Engineer: The target is an archaeal PRC-barrel domain protein, possibly just one domain of it: MLVEMTQLVDRDVYTQEGRLLGRVTNVVLDVEGARIDGLYIAEPNALLVEESRSINVPFRWVSAVSDVILLKYFPRRITVKKASAAAKSSETPAAGGHAAQRAA

The starting binder is a nanobody: DVQLVESGGGVVQPGGSLRLSCVASGYTDSSYVVGWYRQAPGKEREKVAHIYDFGGTDYADSAKGRFTISRDESKNTVYLQMNSLRPEDTAAYYCRADNELFNEYYWGQGTLVTVSS

Co-folded model of the target and the binder:
Amino acid sequence: MLVEMTQLVDRDVYTQEGRLLGRVTNVVLDVEGARIDGLYIAEPNALLVEESRSINVPFRWVSAVSDVILLKYFPRRITVKKASAAAKSSETPAAGGHAAQRAA
Amino acid sequence: DVQLVESGGGVVQPGGSLRLSCVASGYTDSSYVVGWYRQAPGKEREKVAHIYDFGGTDYADSAKGRFTISRDESKNTVYLQMNSLRPEDTAAYYCRADNELFNEYYWGQGTLVTVSS
């Protein structure tokens, strides 16, 4: 199915339970894969995402795109863990390494 | 913190089978995408298979038809069943877990698979 970018940006996103998650701020592309990677929401609903931390909703979680965007899955609540808030460099994997990594 | 421990590697003859396990700790939901990667000596690490949060799977061409990725949610474990093994499958196999909402990922330590006579 073909979708125009203007049908995504600024559209409200609802979870499978009918809760307002937030509004699409931008669309993240996977250029090498020639596909949409996800929907970026800069300030999601604080009741669903602690501290309204920005999220990239994987596009495969989208169930429908109409007047609103409906997700087929979203965790009941997302908390912000210290590991996700800690600054960590990305690294090229090597044998025997184990660390949390964050892409810029 | 998410930690991943691989096991199940070993030495096997061509045509044989192995099942790799990746046991995860530090998370309790299925929002993580889990994958198996491998790296043969002198080569770049490459994708083997992914299993997604809805049970969908994705395989590299070299794995299709021979390898099966699966998940046991009750044990926080992802498996890679490898059948019809070939010498070119010899590599260190690594598990990776991705939290796509925050663009974060974690690697395991790896488990060695050797396919030789």
């Amino acid at each position: 199915m073909l979708v125009e970018m203007t049908q995504l940006v600024d559209r409200d996103v609802y979870t499978q339970e009918g809760r307002l998650l937030g509004r699409v701020t931008n669309v993240v592309l996977d250029v090498e894969g020639a596909r949409i990677d996800g929907l970026y929401i800069a300030e999601p609903n604080a009741l669903l995402v602690e501290e309204s931390r920005s999220i990239n909703v994987p596009f495969r979680w989208v169930s429908a795109v109409s007047d609103v965007i409906l997700l087929k899955y979203f965790p009941r609540r997302i908390t912000v863990k210290k590991a996700s808030a800690a600054a960590k460099s990305s690294e090229t994997p090597a044998a025997g390494g184990h660390a949390a990594q964050r892409a810029a | 913190d998410v930690q991943l421990v691989e096991s199940g590697g070993g030495v096997v003859q061509p045509g044989g089978s192995l099942r790799l396990s990746c046991v995860a700790s530090g998370y309790t939901d299925s929002s993580y995408v889990v994958g198996w990667y491998r790296q043969a000596p002198g080569k770049e690490r490459e994708k083997v298979a992914h299993i997604y949060d809805f049970g969908g799977t994705d395989y590299a061409d070299s794995a299709k038809g021979r390898f099966t990725i699966s998940r046991d949610e009750s044990k926080n474990t992802v498996y890679l069943q490898m059948n019809s093994l070939r010498p070119e499958d010899t590599a260190a196999y690594y598990c990776r877990a991705d939290n796509e909402l925050f663009n974060e990922y974690y690697w395991g330590q790896g488990t060695l698979v050797t396919v030789s006579s």

How does it sit?

Analyst: Every structure and outcome here is computed, and none is measured. Numbering runs sequentially along each chain, without an antibody scheme. In the binder's CDR3 loop, Leu101 nestles among target Ile55, Val57, Trp61, Phe74 and Ile78 and pairs backbones with target Asn56. Binder Glu100 and Glu104 form salt bridges with target Arg60 and Arg53, respectively. CDR2 lies against target Arg60, Trp61, Lys72 and Tyr73.

Engineer: Besides Leu101, binder Phe102 touches target Arg53, Ile55 and Ile78, binder Tyr105 hydrogen-bonds to target Gln101, and binder Ser30 has no steady partner. If we make S30A, L101V, F102W and Y105D, do we lose affinity?

Analyst: Yes, predicted affinity falls sharply. No reliable pose emerges, so contacts cannot explain why. We keep the parent sequence, meaning the best design so far.

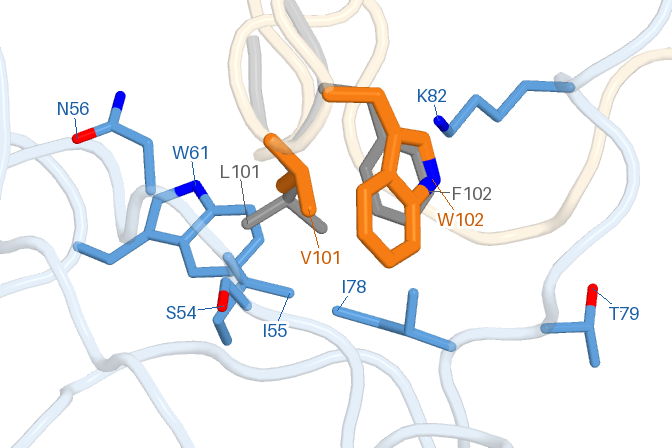
L101V and F102W near target Ile55, Trp61 and Ile78, with old side chains gray, new ones orange and target residues blue. Here and below, any dashes link polar atoms that lie close in one sampled model; a bond that most other predictions lack is treated as absent in the text.

Engineer: Binder Asp53 bonds with target Arg60 and Trp61, and binder Tyr106 touches target Ala100. Can you tell me whether D53N and Y106R, with L101S and F102L at the hydrophobic patch, improve or worsen binding?

Analyst: They greatly worsen predicted binding, leaving no dependable pose. Removing both a charge and hydrophobic bulk is a plausible cause.

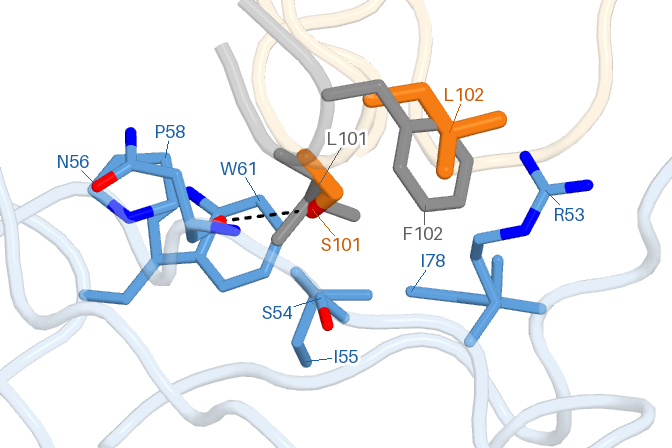
L101S and F102L beside target Arg53, Ile55, Trp61 and Ile78.

Engineer: Binder Ser31 grazes target Trp61 and Tyr73, binder Tyr52 and Asp53 meet target Arg60, and binder Glu104 pairs with target Arg53. Gain, loss or no change from S31A, Y52D, D53E and E104P?

Analyst: A large predicted loss. The binder's placement is too uncertain to suggest a cause.

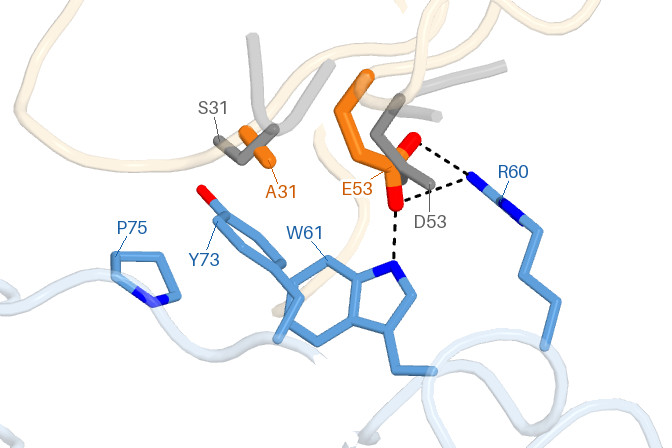
D53E and S31A with target Arg60, Trp61, Tyr73 and Pro75.

Engineer: Take just Y52D and D53E, at the positions facing target Arg60. Ranked against the parent sequence, which binds more strongly?

Analyst: The variant is predicted stronger and becomes the parent sequence. In a shifted pose, binder Asp52 only brushes Arg60, while Glu53 keeps both bonds and also rests against target Trp61, perhaps through its longer reach. This implicates S31A, E104P or both in the previous loss.

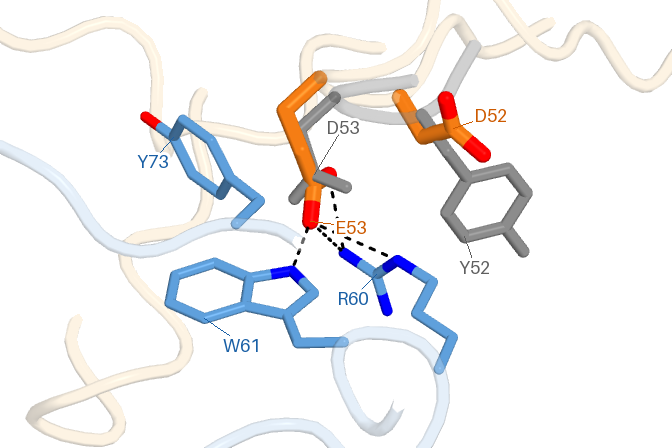
D53E and Y52D with target Arg60, Trp61 and Tyr73.

Engineer: Binder Asp29, like Phe102, now touches target Ile78, while binder Glu53 and Phe54 both meet target Arg60 and Trp61. Do D29N, E53F, F54S and F102W make this binder stickier?

Analyst: No, it is predicted to be far less sticky. Binder Phe53 reaches the target's aromatic residues and binder Trp102 adds target Val49 and Thr79, but positions 29 and 54 disengage. The new packing apparently cannot repay the lost Glu53 salt bridge and Phe54 ring.

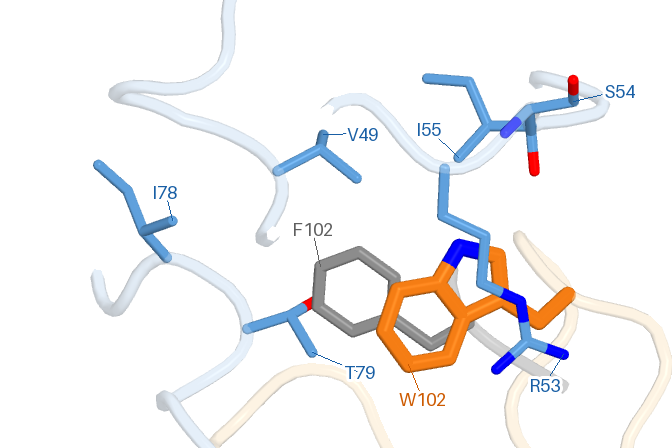
F102W among target Val49, Arg53, Ile55 and Thr79.

Engineer: Binder Glu100 and Glu104 bridge to the target arginines, and binder Asp29 and Phe102 share target Ile78. If we make D29F, E100Q, F102E and E104Q, do we lose affinity?

Analyst: Yes, computed affinity falls steeply. Binder Gln100 hydrogen-bonds to target Asp37 and Arg60, and binder Glu102 pairs with target Arg53. However, both original salt bridges and the hydrophobic packing at 102 disappear, which probably costs more.

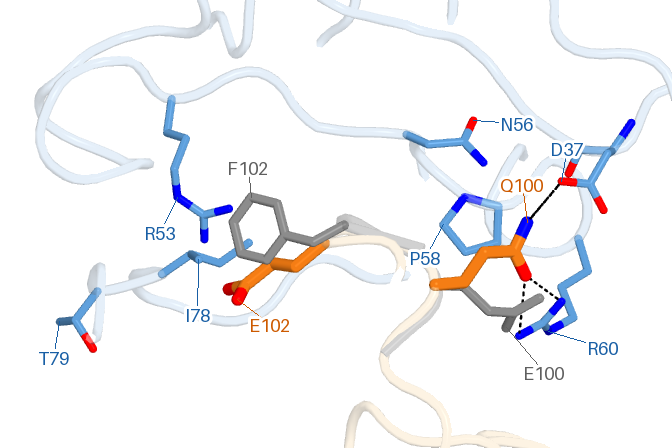
E100Q and F102E with target Asp37, Arg53 and Arg60.

Engineer: Binder Thr28 and Val34 lack steady partners, binder Ser31 grazes target Tyr73 and Pro75, and binder Asn103 grazes target Asn56. Do T28D, S31V, V34M and N103F improve or worsen binding?

Analyst: They improve predicted binding, and all enter the parent sequence. Binder Phe103 lies on target Val28, Tyr40 and Asn56, binder Val31 on target Trp61 and Tyr73, and binder Asp28 on target Lys81. Covering more nonpolar surface probably helps, though this step isolates no replacement.

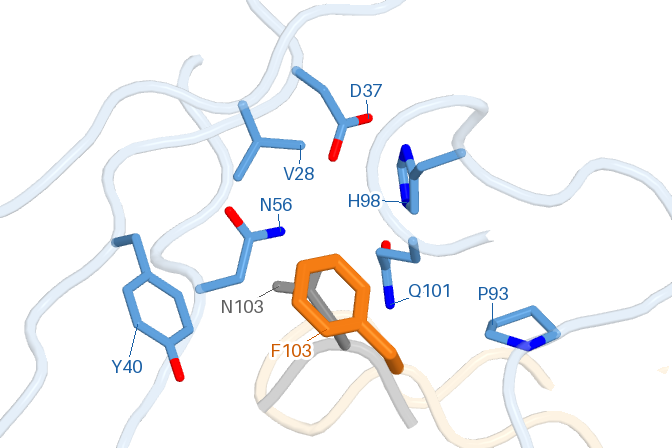
N103F with target Val28, Tyr40 and Asn56.

Engineer: D28T reverts that aspartate touching target Lys81. Gain, loss or no change?

Analyst: A predicted gain, which is carried forward. Binder Thr28 has no steady contact, but the pose moves: binder Asp1 pairs with target Lys81, and binder Tyr27 hydrogen-bonds to target Thr79. The benefit may therefore be indirect.

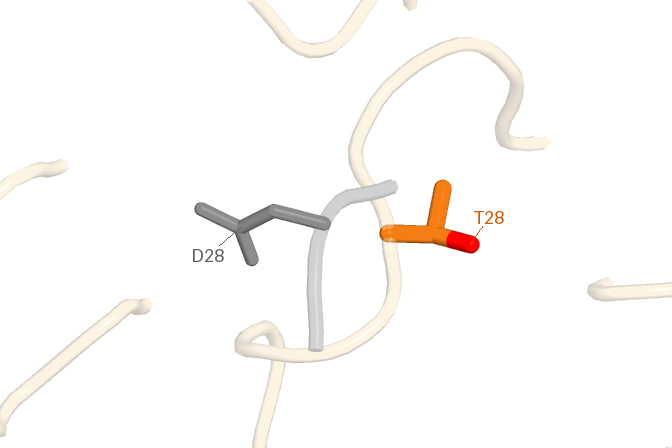
D28T, with the old binder overlaid on the new pose and no target residue close enough to draw.

Engineer: Binder Phe103 now also reaches target Thr92 and Pro93, and binder Glu53 still holds target Arg60 and Trp61. Rank E53D with F103N against the parent sequence.

Analyst: The parent sequence is predicted to bind far more strongly. Binder Asp53 keeps its bonds but stops packing against Trp61, and binder Asn103 merely skims target Gln101 and Arg102. Reduced packing is the likely cost.

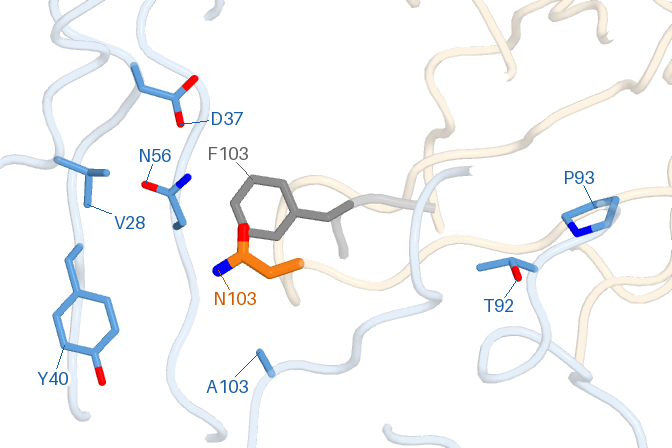
F103N with target Val28, Tyr40, Asn56 and Pro93.

Engineer: Beside that Phe103 ring, binder Glu104 bridges target Arg53 and Lys81, while binder Met34 and Asn99 have no lasting contacts. Do M34V, N99D, F103G and E104P make it stickier?

Analyst: No, much less sticky in the prediction. Binder Gly103 and Pro104 hardly reach the target. Ring packing and salt bridges vanish together, and glycine and proline may also reshape the loop.

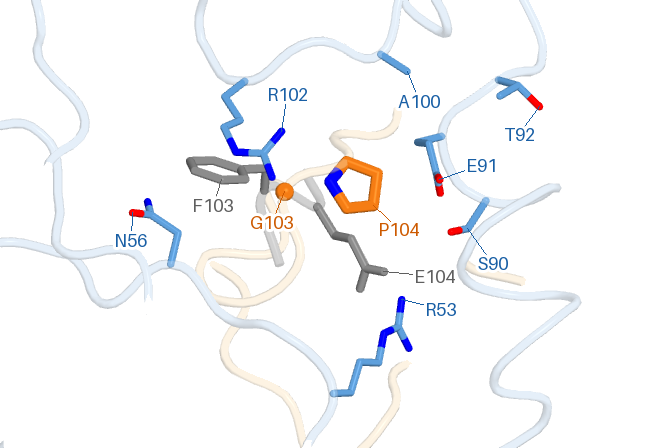
F103G and E104P near target Arg53, Asn56, Ala100 and Arg102.

Engineer: Binder Gly55 has no steady partner, whereas Phe103 covers target Val28 and Tyr40. If we make G55D and F103N, do we lose affinity?

Analyst: Yes, modelled affinity falls. Binder Asp55 finds no partner either, and Asn103 only grazes target Asn56, again suggesting that the ring matters.

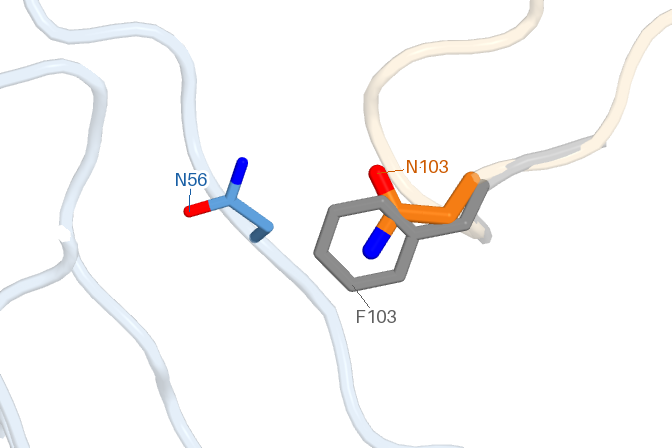
F103N near target Asn56, with the old binder overlaid on the new pose.

Engineer: Binder Asp52 now leans on target Arg60. Does D52Y, with F103E replacing that same ring, improve or worsen binding?

Analyst: It worsens predicted binding severely. Binder Tyr52 still meets Arg60, and binder Glu103 hydrogen-bonds to target Asn56 but loses the ring's other partners. A carboxylate probably suits that surface poorly, although D52Y may contribute.

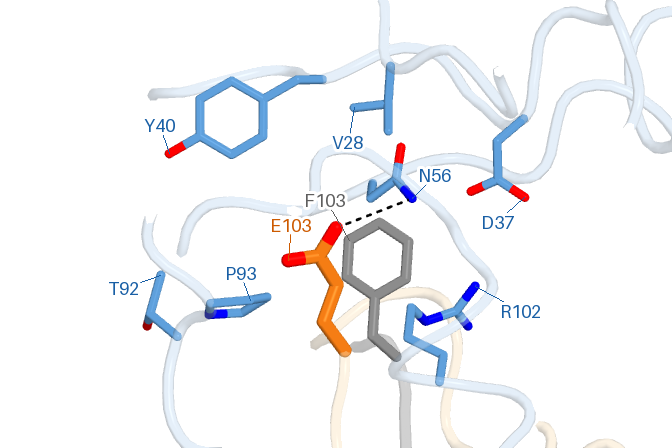
F103E with target Val28, Asp37, Tyr40 and Asn56.

Engineer: Binder Leu101 sits against target Ile55, Trp61 and Ile78, and binder Tyr106 hydrogen-bonds to target Lys81. Binder Val33 and Tyr105 graze target Arg60 and Ala104, respectively. Gain, loss or no change from V33I, L101V, Y105W and Y106V?

Analyst: A predicted loss. Binder Val101 keeps leucine's partners, binder Ile33 meets target Arg60 and binder Trp105 engages target Gln101, but position 106 loses its hydrogen bond. That, or a looser fit from the shorter Val101, could explain it.

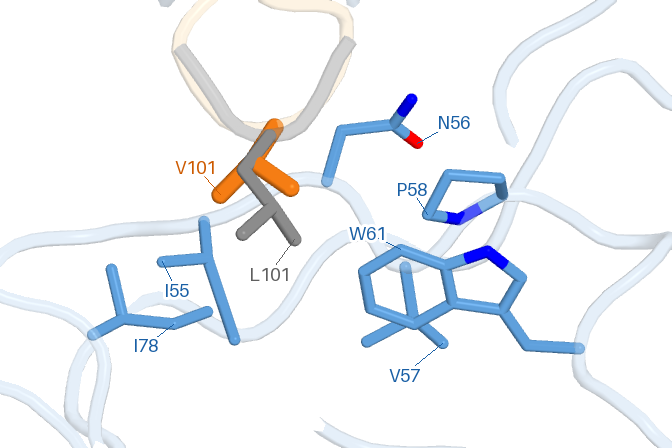
L101V among target Ile55, Asn56, Trp61 and Ile78.

Engineer: Binder Phe54 spans target Arg60, Trp61, Lys72 and Tyr73, with binder positions 101, 103 and 105 placed as before. Rank F54P, L101F, F103H and Y105R against the parent sequence.

Analyst: The parent sequence is computed to bind much more strongly. Binder Phe101 touches more of the patch and binder His103 bonds to target Asp37 and Asn56. Yet binder Pro54 retains only target Tyr73, and binder Glu53 loses both its bonds, so disruption of CDR2 may dominate.

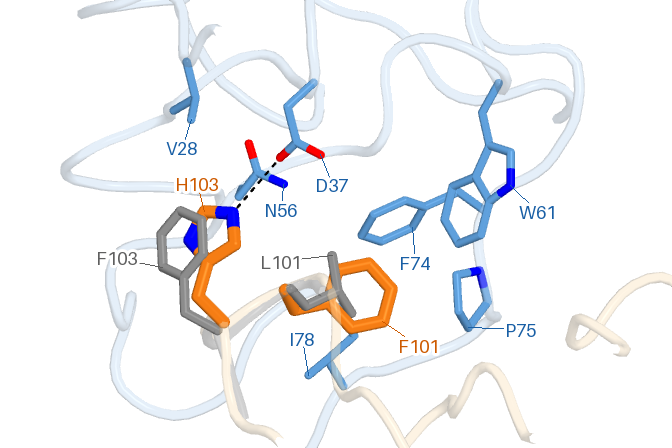
L101F and F103H with target Asp37, Asn56, Trp61 and Phe74.

Engineer: Binder Glu100 pairs with target Arg60 and touches Pro58, but lies near the target's negative Asp37. Does E100I make it stickier?

Analyst: No, it is predicted to be less sticky. Binder Ile100 keeps only target Pro58, losing the salt bridge and a backbone hydrogen bond to target Asn56. Those attractions seem to outweigh the repulsion.

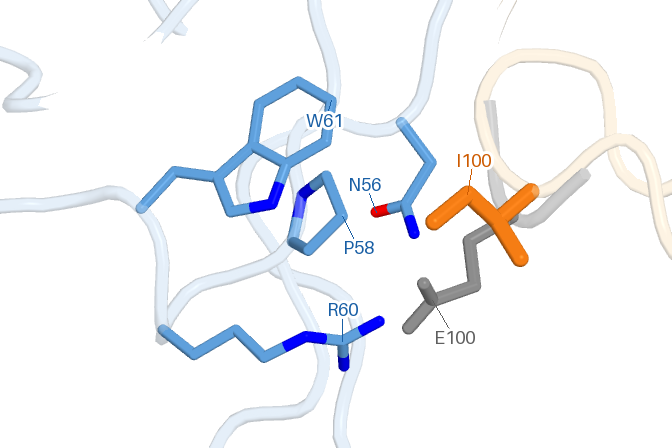
E100I with target Asn56, Pro58 and Arg60.

Engineer: Binder Glu53 also pairs with target Arg60 and hydrogen-bonds to Trp61. If we make E53I, do we lose affinity?

Analyst: Yes, predicted affinity falls. Isoleucine rests on target Trp61 and Tyr73 but makes neither bond, suggesting that packing alone is no substitute here.

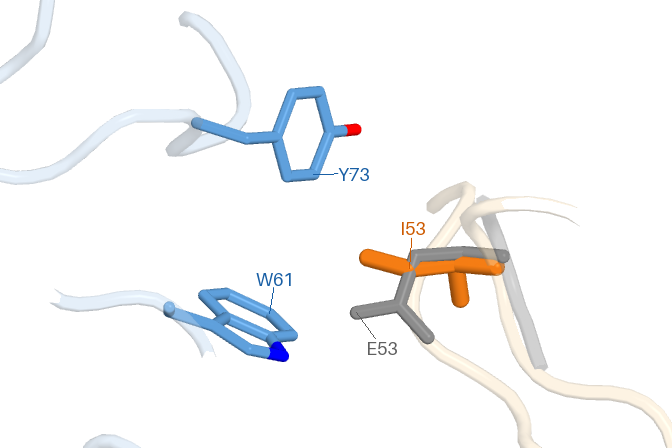
E53I near target Trp61 and Tyr73, with the old binder overlaid on the new pose.

Engineer: Binder Val33 only brushes target Arg60. Can you tell me whether V33W improves or worsens binding?

Analyst: It worsens modelled binding. The pose shifts, and the tryptophan just skims target Arg60 and Gln101. The contacts offer no clear explanation.

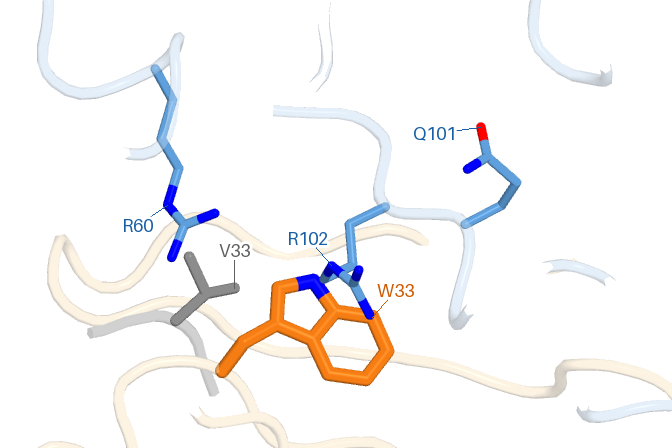
V33W near target Arg60, Gln101 and Arg102.

Engineer: Binder Phe102 lies across target Arg53, Ile55 and Ile78. Gain, loss or no change from F102I?

Analyst: A predicted loss. Binder Ile102 touches only target Arg53. Although hydrophobic, it probably lacks the ring's reach to the two target isoleucines.

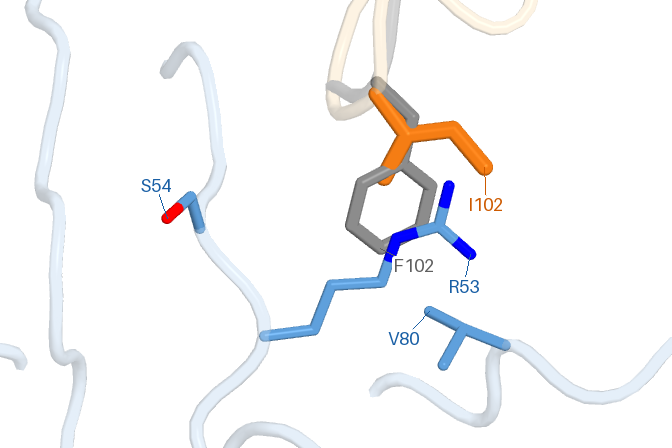
F102I near target Arg53, Ser54 and Val80, with the old binder overlaid on the new pose.

Engineer: Which design comes out best overall?

Analyst: The one carrying S31V, V34M, Y52D, D53E and N103F. It is predicted to bind far better than the start, with a confidently modelled interface: DVQLVESGGGVVQPGGSLRLSCVASGYTDSVYVMGWYRQAPGKEREKVAHIDEFGGTDYADSAKGRFTISRDESKNTVYLQMNSLRPEDTAAYYCRADNELFFEYYWGQGTLVTVSS

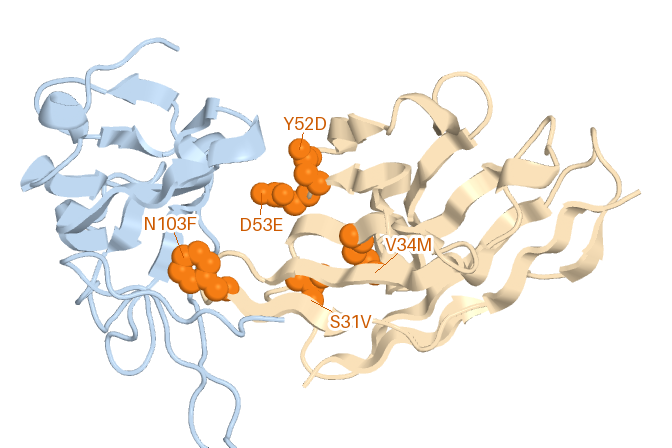
The final complex, with the target pale blue, the binder pale orange and side chains that differ from the start as orange spheres.

Engineer: What does this target want from a binder?

Analyst: The predictions favor a hydrophobic CDR3 center flanked by acidic side chains. Single replacements support glutamates at binder positions 53 and 100, both facing target Arg60, and phenylalanine at 102, over target Ile55 and Ile78. Isoleucine does worse at all three.

Evidence from combined replacements is less direct. It favors binder Leu101 against target Trp61, a phenylalanine at 103 over target Val28 and Tyr40, another at 54 beside target Tyr73, and glutamate at 104 between target Arg53 and Lys81.

The predictions disfavor trading salt bridges for packing, placing small or polar residues at binder position 103, and introducing tryptophan at 33 or aspartate at 28. Proline at 54 or 104 is also suspect, though it appears only alongside other replacements.